# Side-chain replacements in a minibinder against glutaredoxin

The target was a glutaredoxin from the Terrabacteria group.

Target sequence: MKFYGSTECSRCRAAIAELDEAGTEYEFFDVIESKDNLKEFLQLRDSSALFDVARVEGRIGIPAFVKDNGELTLSISDVK

Starting minibinder sequence: SKKEVEKLVEEAVRMLAFFLELLKQKGLPPKGVRDYLEAKKMVDEIVELHKKGEATLEKVEKVKDIIFKTIKELARQ

Structure prediction before any mutation:
Amino acid sequence: MKFYGSTECSRCRAAIAELDEAGTEYEFFDVIESKDNLKEFLQLRDSSALFDVARVEGRIGIPAFVKDNGELTLSISDVK
Amino acid sequence: SKKEVEKLVEEAVRMLAFFLELLKQKGLPPKGVRDYLEAKKMVDEIVELHKKGEATLEKVEKVKDIIFKTIKELARQ
């Protein structure tokens, strides 16, 4: 499972702790530390209506999760 | 190529939108607002150059690099 986020984000730090406690395997993509990761994340944001609520609320839409089957979700309960 | 430059300009526009969203999430700190306005000016310039067929890969990549470094600085505040 791919996890797009940032260690500067408190919700992302909480999600890391929750996934680690659950023993869920993931690959972390820090979108602030890597221009390539940011580019990839912005392509996901541009192509999915899931980010519409975050946009209206003035949030950048992290943490974001991509399951092994390619399905995108913003809900940690879908990937634990 | 012109298609290649167009893609990079679109990426710069997306980065600028992300910068604004991050700035809002951080509560509009004054330095961040000034940095955003500078970034917007640079993106507006490359958009106009692209419309004239005068934008280069080198110039657009430089603008993207500057915006990314500024985004990183804002995120770390």

Every structure and every effect on binding described here was predicted by computation, not measured.

## Round 1: Phe68→Ser

The starting design served as the first reference. Its Phe68, on helix 3, lay against target Ile32, Ser34, Lys35 and Leu38, and was replaced by serine. Were Phe68→Ser adopted, the prediction indicated, the target would be held far more weakly.

The variant could not be placed reliably on the target. A small hydroxyl side chain probably could not cover the surface that the ring had buried. Phe68 was kept.

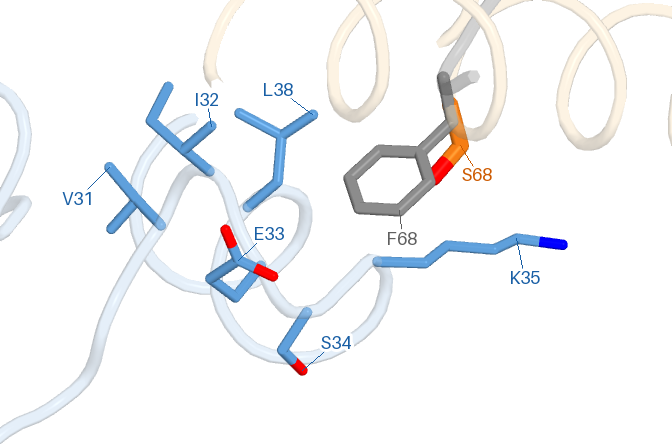
Phe68→Ser, with the old side chain in gray, the new one in orange, and target residues Val31 to Lys35 and Leu38 in blue. In every panel, a dashed line is a polar contact in that particular model; a bond that most other predictions lack is treated as absent in the text.

## Round 2: Asp65→Trp

Binder Asp65, on helix 3, formed a salt bridge with target Lys35 and was exchanged for tryptophan. Predicted binding went down sharply.

No dependable binding geometry emerged. The loss of the charge pair, the bulk of the indole, or both may have been responsible. The reference stood.

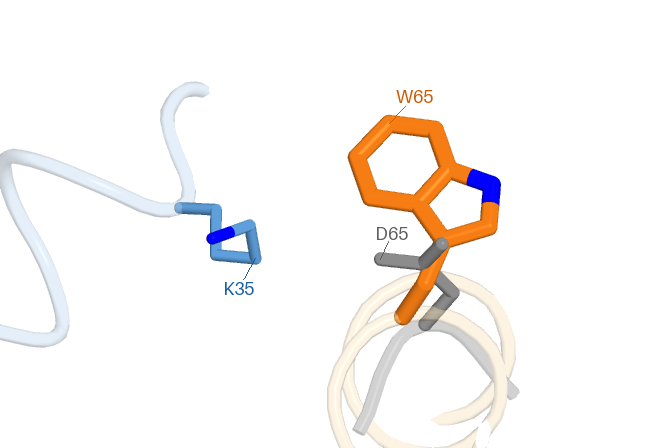
Asp65→Trp beside target Lys35.

## Round 3: Phe68→Val

Valine replaced the binder's Phe68 ring, which covered target Ile32, Ser34, Lys35 and Leu38. Relative to the reference, Phe68→Val was predicted to strongly disfavor complex formation.

As with serine, the binder's placement was uncertain. Since valine is nonpolar, hydrophobic character alone seemed insufficient, and the position probably needed the reach and broad face of the ring. The replacement was dropped.

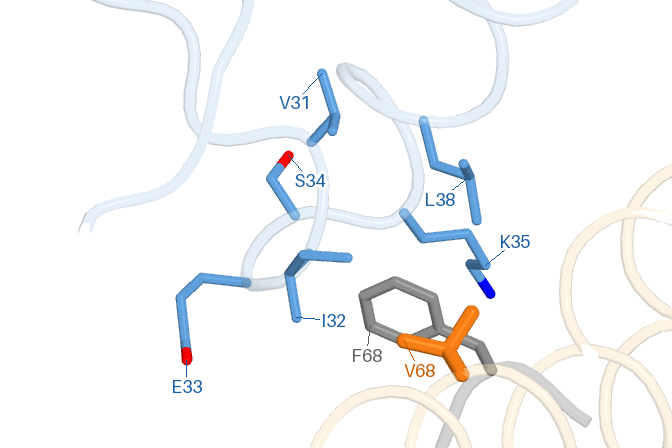
Phe68→Val with target Val31 to Lys35 and Leu38.

## Round 4: Leu22→Val

Binder Leu22, on helix 1, rested against target Ile60. Leu22→Val was evaluated, and the result was modelled as a far looser binder than the reference.

Val22 only grazed target Ile60. Binder Phe18 also lost contact with target Phe41, and binder Gln25 lost its hydrogen bond to the target's Ile60 backbone. Valine is shorter than leucine and less suited to a helix, so it may have unsettled the neighboring packing. Leu22 stayed.

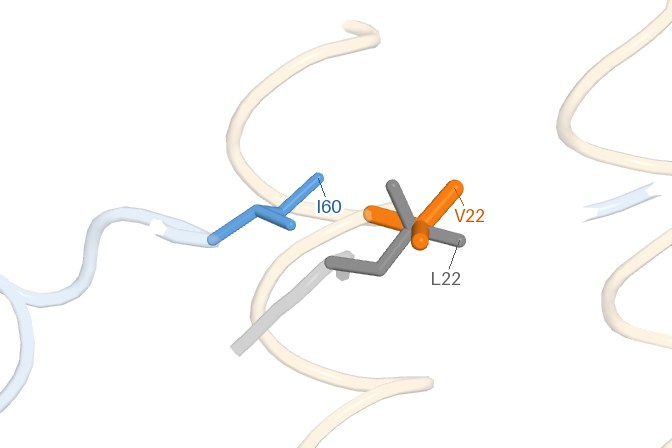
Leu22→Val next to target Ile60.

## Round 5: Gln25→Met

Methionine replaced Gln25 on binder helix 1, whose amide hydrogen-bonded to the backbone of target Ile60. With this replacement, the target was expected to be held more weakly.

Met25 leaned on target Ile60 but could not supply the hydrogen bond. Binder Phe18, Leu22 and Lys72 lost their packing against target Phe41, Ile60 and Ile32, respectively. The new nonpolar contact apparently did not repay these losses, and Gln25 was retained.

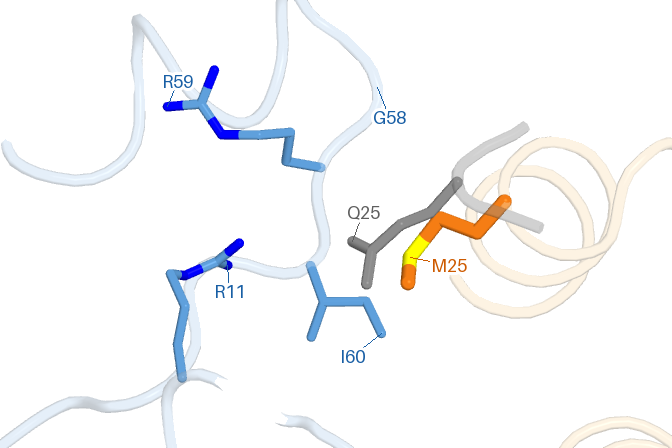
Gln25→Met with target Arg11, Gly58, Arg59 and Ile60.

## Round 6: Phe18→Ala

Phe18, on binder helix 1, sat among target Ile32, Leu38, Phe41, Leu42 and Ile60, and was changed to alanine. Computed binding fell steeply.

The modelled complex was too uncertain for contacts to be read. A methyl group would leave most of this hydrophobic patch unfilled, which suggested that the ring was a central anchor. The reference was unchanged.

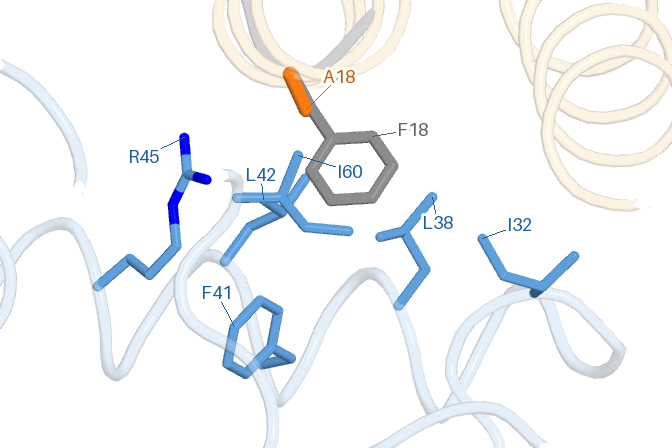
Phe18→Ala, laid onto the earlier design's pose, among target Ile32, Leu38, Phe41, Leu42, Arg45 and Ile60.

## Round 7: Lys64→Gln

Binder Lys64, on helix 3, had no persistent contact with the target and was replaced by glutamine. Relative to the reference, Lys64→Gln was predicted to favor complex formation.

Gln64 hydrogen-bonded to target Lys39. Binder Met15 gained packing against target Lys35 and Leu38, and binder Phe68 reached target Glu33. Meanwhile, binder Phe18 left target Phe41, and binder Gln25 lost its bond to the target backbone. A neutral amide probably suited the target's lysines better than another positive charge, because it could accept a hydrogen bond without being repelled. This variant became the reference.

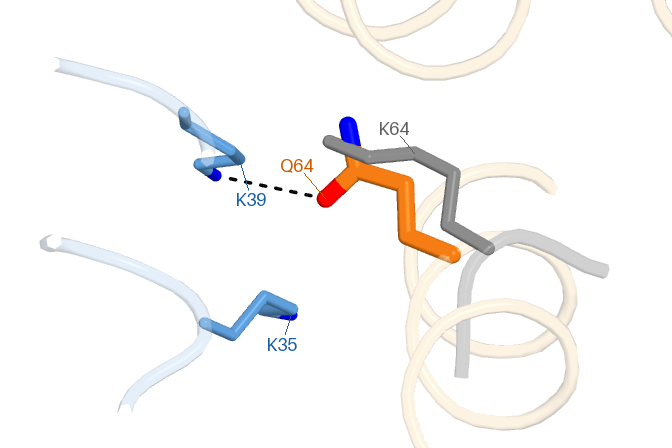
Lys64→Gln near target Lys35 and Lys39.

## Round 8: Glu21→Leu

Glu21, on binder helix 1, formed a salt bridge with target Arg45. Glu21→Leu was evaluated, and the result was a tighter predicted binder than the reference.

Leu21 gave up the salt bridge and settled against target Gly58 and Ile60, while binder Arg76 stopped packing against target Glu8. Exposed salt bridges compete with water and often contribute little, so covering this target loop with a nonpolar side chain may have been worth more. The Glu21→Leu/Lys64→Gln design became the reference.

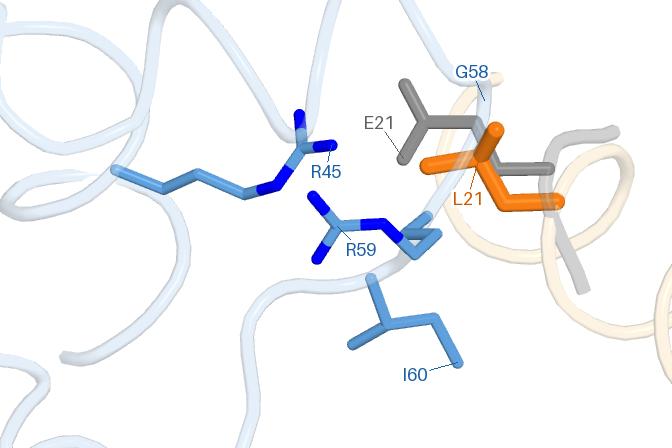
Glu21→Leu with target Arg45, Gly58, Arg59 and Ile60.

## Round 9: Leu57→Pro

Proline replaced Leu57, a residue of binder helix 3 that made no lasting contact with the target. Were Leu57→Pro adopted, the target would be held about equally tightly, according to the prediction.

Pro57 likewise stayed clear of the target. Proline usually disrupts helices but is often tolerated near their beginning, which may have applied here. The replacement was not carried forward.

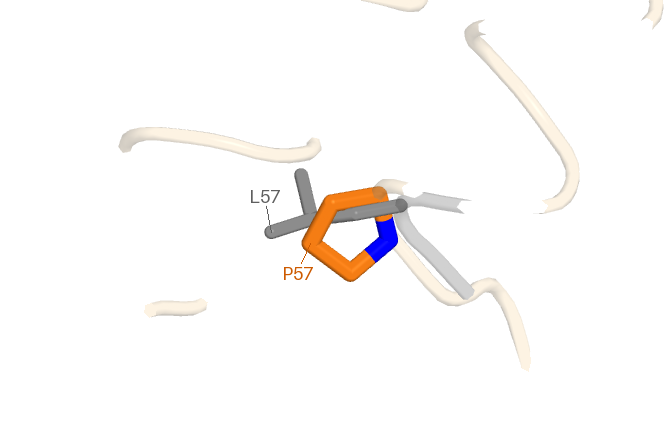
Leu57→Pro, with no target residue near enough to be drawn.

## Round 10: Met15→Tyr

In the reference, Met15 on binder helix 1 lay along target Lys35 and Lys39. When it was changed to tyrosine, predicted binding dropped by a large margin.

Tyr15 kept those contacts and added target Leu38 and Leu42. However, binder Arg14 no longer packed against target Leu42 and Asp46, and binder Gln64 lost its hydrogen bond to target Lys39. The rigid ring seemed to make room for itself at its neighbors' expense, where flexible methionine had fitted between them. Met15 was kept.

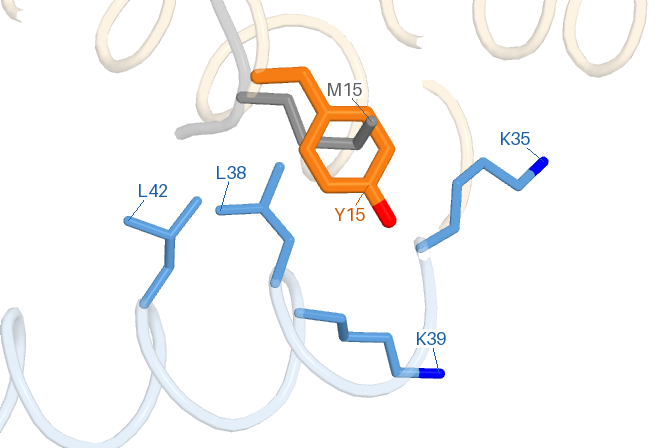
Met15→Tyr with target Lys35, Leu38, Lys39 and Leu42.

## Round 11: Glu11→Leu

Binder Glu11, on helix 1, both lay against target Lys39 and formed a salt bridge with it. Relative to the reference, a leucine here appeared in the prediction to disfavor complex formation.

Leu11 still touched target Lys39, but the charge pair was gone and binder Met15 lost its contact with that lysine. Unlike the same replacement at binder position 21, this one found no new surface, so the lost salt bridge probably went uncompensated. Glu11 stayed.

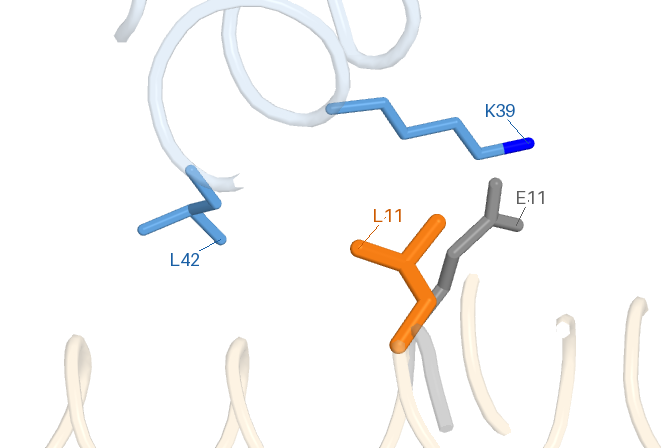
Glu11→Leu beside target Lys39 and Leu42.

## Round 12: Glu11→Tyr

Binder Glu11, the salt-bridge partner of target Lys39, was next replaced by tyrosine. The resulting design was computed to be a much looser binder than the reference.

Tyr11 rested on target Lys39 and hydrogen-bonded to target Gln43, while binder Met15 again parted from the lysine. The neutral hydrogen bond apparently could not stand in for the charge pair. The contacts did not explain why tyrosine cost more than leucine. The variant was set aside.

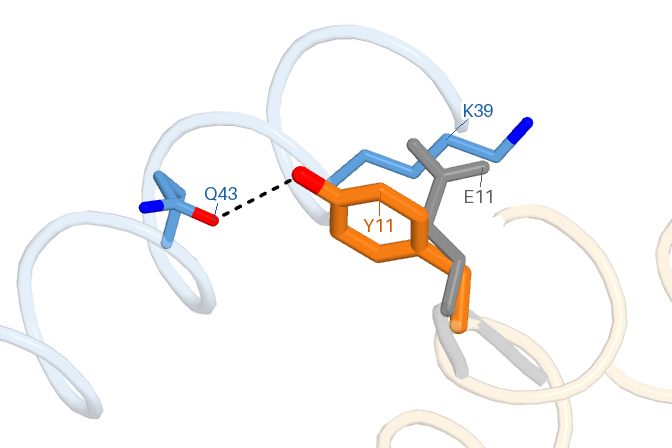
Glu11→Tyr with target Lys39 and Gln43.

## Round 13: Phe18→Tyr

This replacement added a hydroxyl to binder Phe18, which in the reference contacted target Ile32, Leu38, Leu42 and Ile60. With Phe18→Tyr in place, the target was predicted to be held far more weakly.

Tyr18 touched the same residues, so the contacts alone gave no explanation. Burying a polar group without a hydrogen-bond partner was a plausible cost. Together with the alanine result, this suggested a site that needed both bulk and a wholly nonpolar surface. Phe18 was retained.

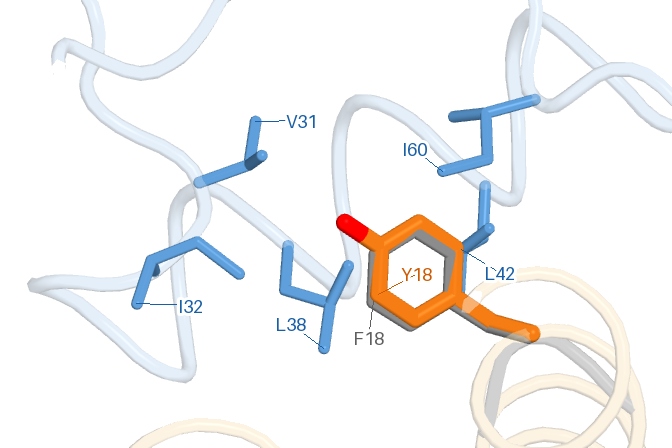
Phe18→Tyr among target Val31, Ile32, Leu38, Leu42 and Ile60.

## Round 14: Ile71→Tyr

Ile71, on binder helix 3, only brushed target Ile32 and Leu38, and was exchanged for tyrosine. Modelled binding went down.

Tyr71 packed against both residues and hydrogen-bonded to the backbone of target Val31, and binder Arg76 gained a salt bridge with target Glu8. Binder Phe18, however, traded target Ile32 for Arg45, and binder Leu21 lost target Ile60. The larger side chain may have displaced hydrophobic packing that mattered more than the additions. The reference stood.

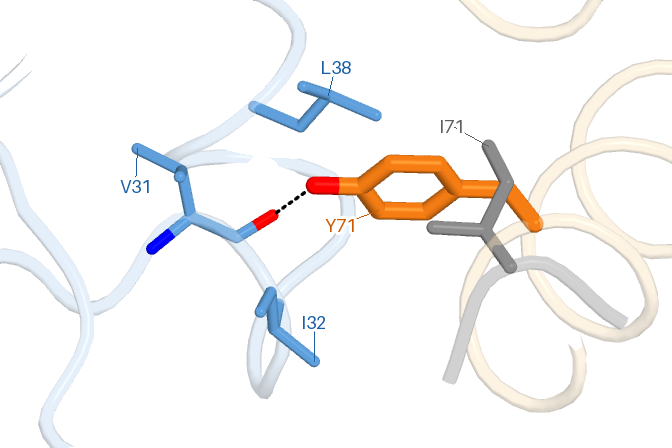
Ile71→Tyr with target Val31, Ile32 and Leu38.

## Round 15: Glu11→Arg

Arginine reversed the charge of binder Glu11, which paired with target Lys39. Relative to the reference, Glu11→Arg was predicted to make complex formation much less favorable.

Arg11 lay against target Lys39, bringing positive charges together. Binder Arg14 lost contact with target Leu42, as did binder Met15 with target Lys39. Repulsion probably compounded the loss of the salt bridge, a loss shared by every replacement tried here. Glu11 was kept.

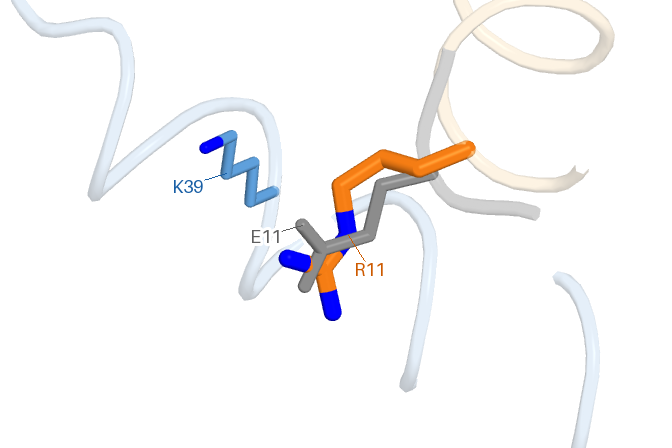
Glu11→Arg next to target Lys39.

## Round 16: Arg14→Val

Arg14, on binder helix 1, packed against target Leu42 and Asp46, hydrogen-bonded to target Gln43 and formed a salt bridge with the aspartate. Arg14→Val was evaluated, and it gave a looser predicted binder than the reference.

Val14 retained only the contact with target Leu42. It seemed to mimic arginine's nonpolar stem while offering nothing in place of the charged tip. The replacement was not adopted.

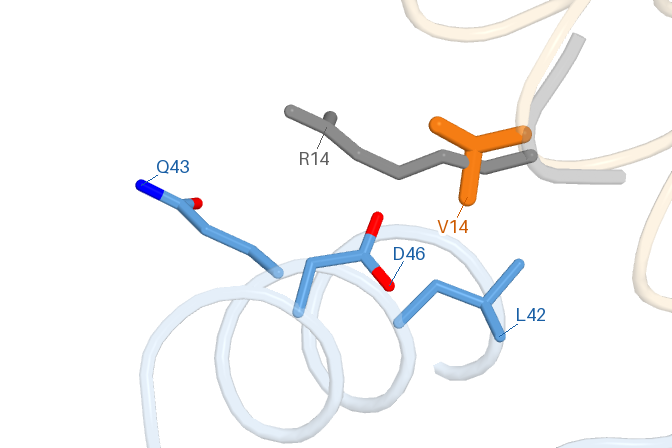
Arg14→Val with target Leu42, Gln43 and Asp46.

## Round 17: Arg14→Ile

Isoleucine replaced binder Arg14, which engaged target Leu42, Gln43 and Asp46. Were Arg14→Ile adopted, the expected hold on the target would be far weaker.

Ile14 touched target Leu42 and Asp46, and binder Gln25 gained contact with target Ile60. As with valine, the missing salt bridge and hydrogen bond were the likely cause. A nonpolar group against the unpaired aspartate may have added to the penalty. Arg14 stayed.

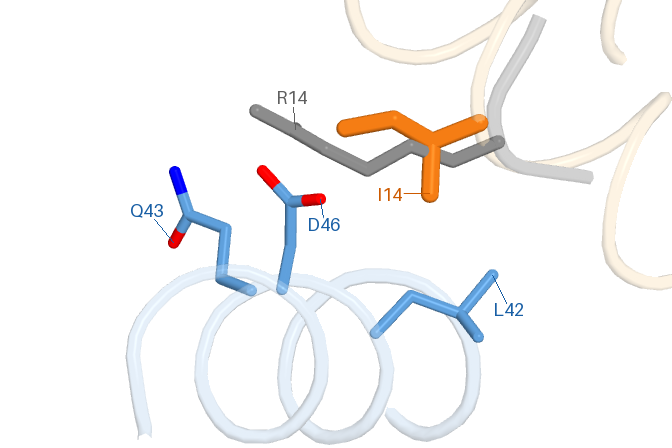
Arg14→Ile with target Leu42, Gln43 and Asp46.

## The final design

The best design overall was Glu21→Leu/Lys64→Gln. It was predicted to bind far better than the starting design, and its interface was modelled with confidence.

Final sequence: SKKEVEKLVEEAVRMLAFFLLLLKQKGLPPKGVRDYLEAKKMVDEIVELHKKGEATLEKVEKVQDIIFKTIKELARQ

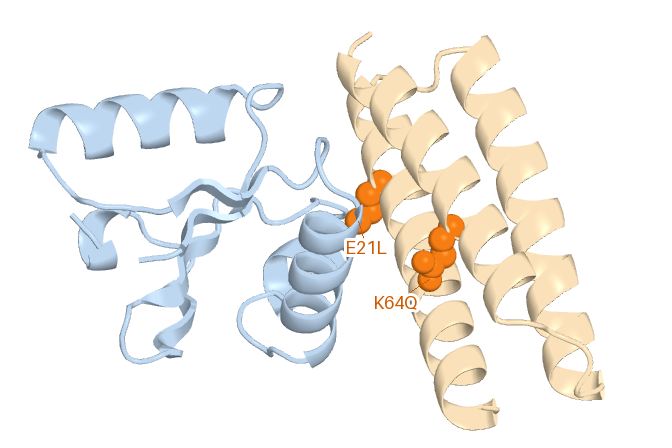
The whole final complex, with the target in pale blue, the binder in pale orange and the changed side chains, Leu21 and Gln64, as orange spheres.

## What this target wanted from a binder

The predictions favored a nonpolar center built on phenylalanines at binder positions 18 and 68. Both covered target Ile32 and Leu38, and the first also reached target Leu42 and Ile60. Beside them, leucine at binder position 21 suited the target's Gly58 to Ile60 loop, and flexible methionine at position 15 fitted along target Lys35 and Lys39.

Around this center, the predictions favored side chains that complemented the target's charges: acids at binder positions 11 and 65 for target Lys39 and Lys35, a neutral amide at 64 for target Lys39, and arginine at 14 for target Gln43 and Asp46. Binder Lys72 and Ala75 touched target Ile32, and binder Arg76 paired with target Glu33, but these positions were never varied.

In the binder, the predictions disfavored shrinking either phenylalanine, adding a hydroxyl at 18, placing tyrosine at 15 or 71, and giving up the charges at 11, 14 or 65. In the starting design they also preferred Leu22 to valine and Gln25 to methionine, although neither original residue kept a steady contact in the final complex. New contacts were no guarantee of tighter predicted binding, particularly when neighboring residues lost theirs.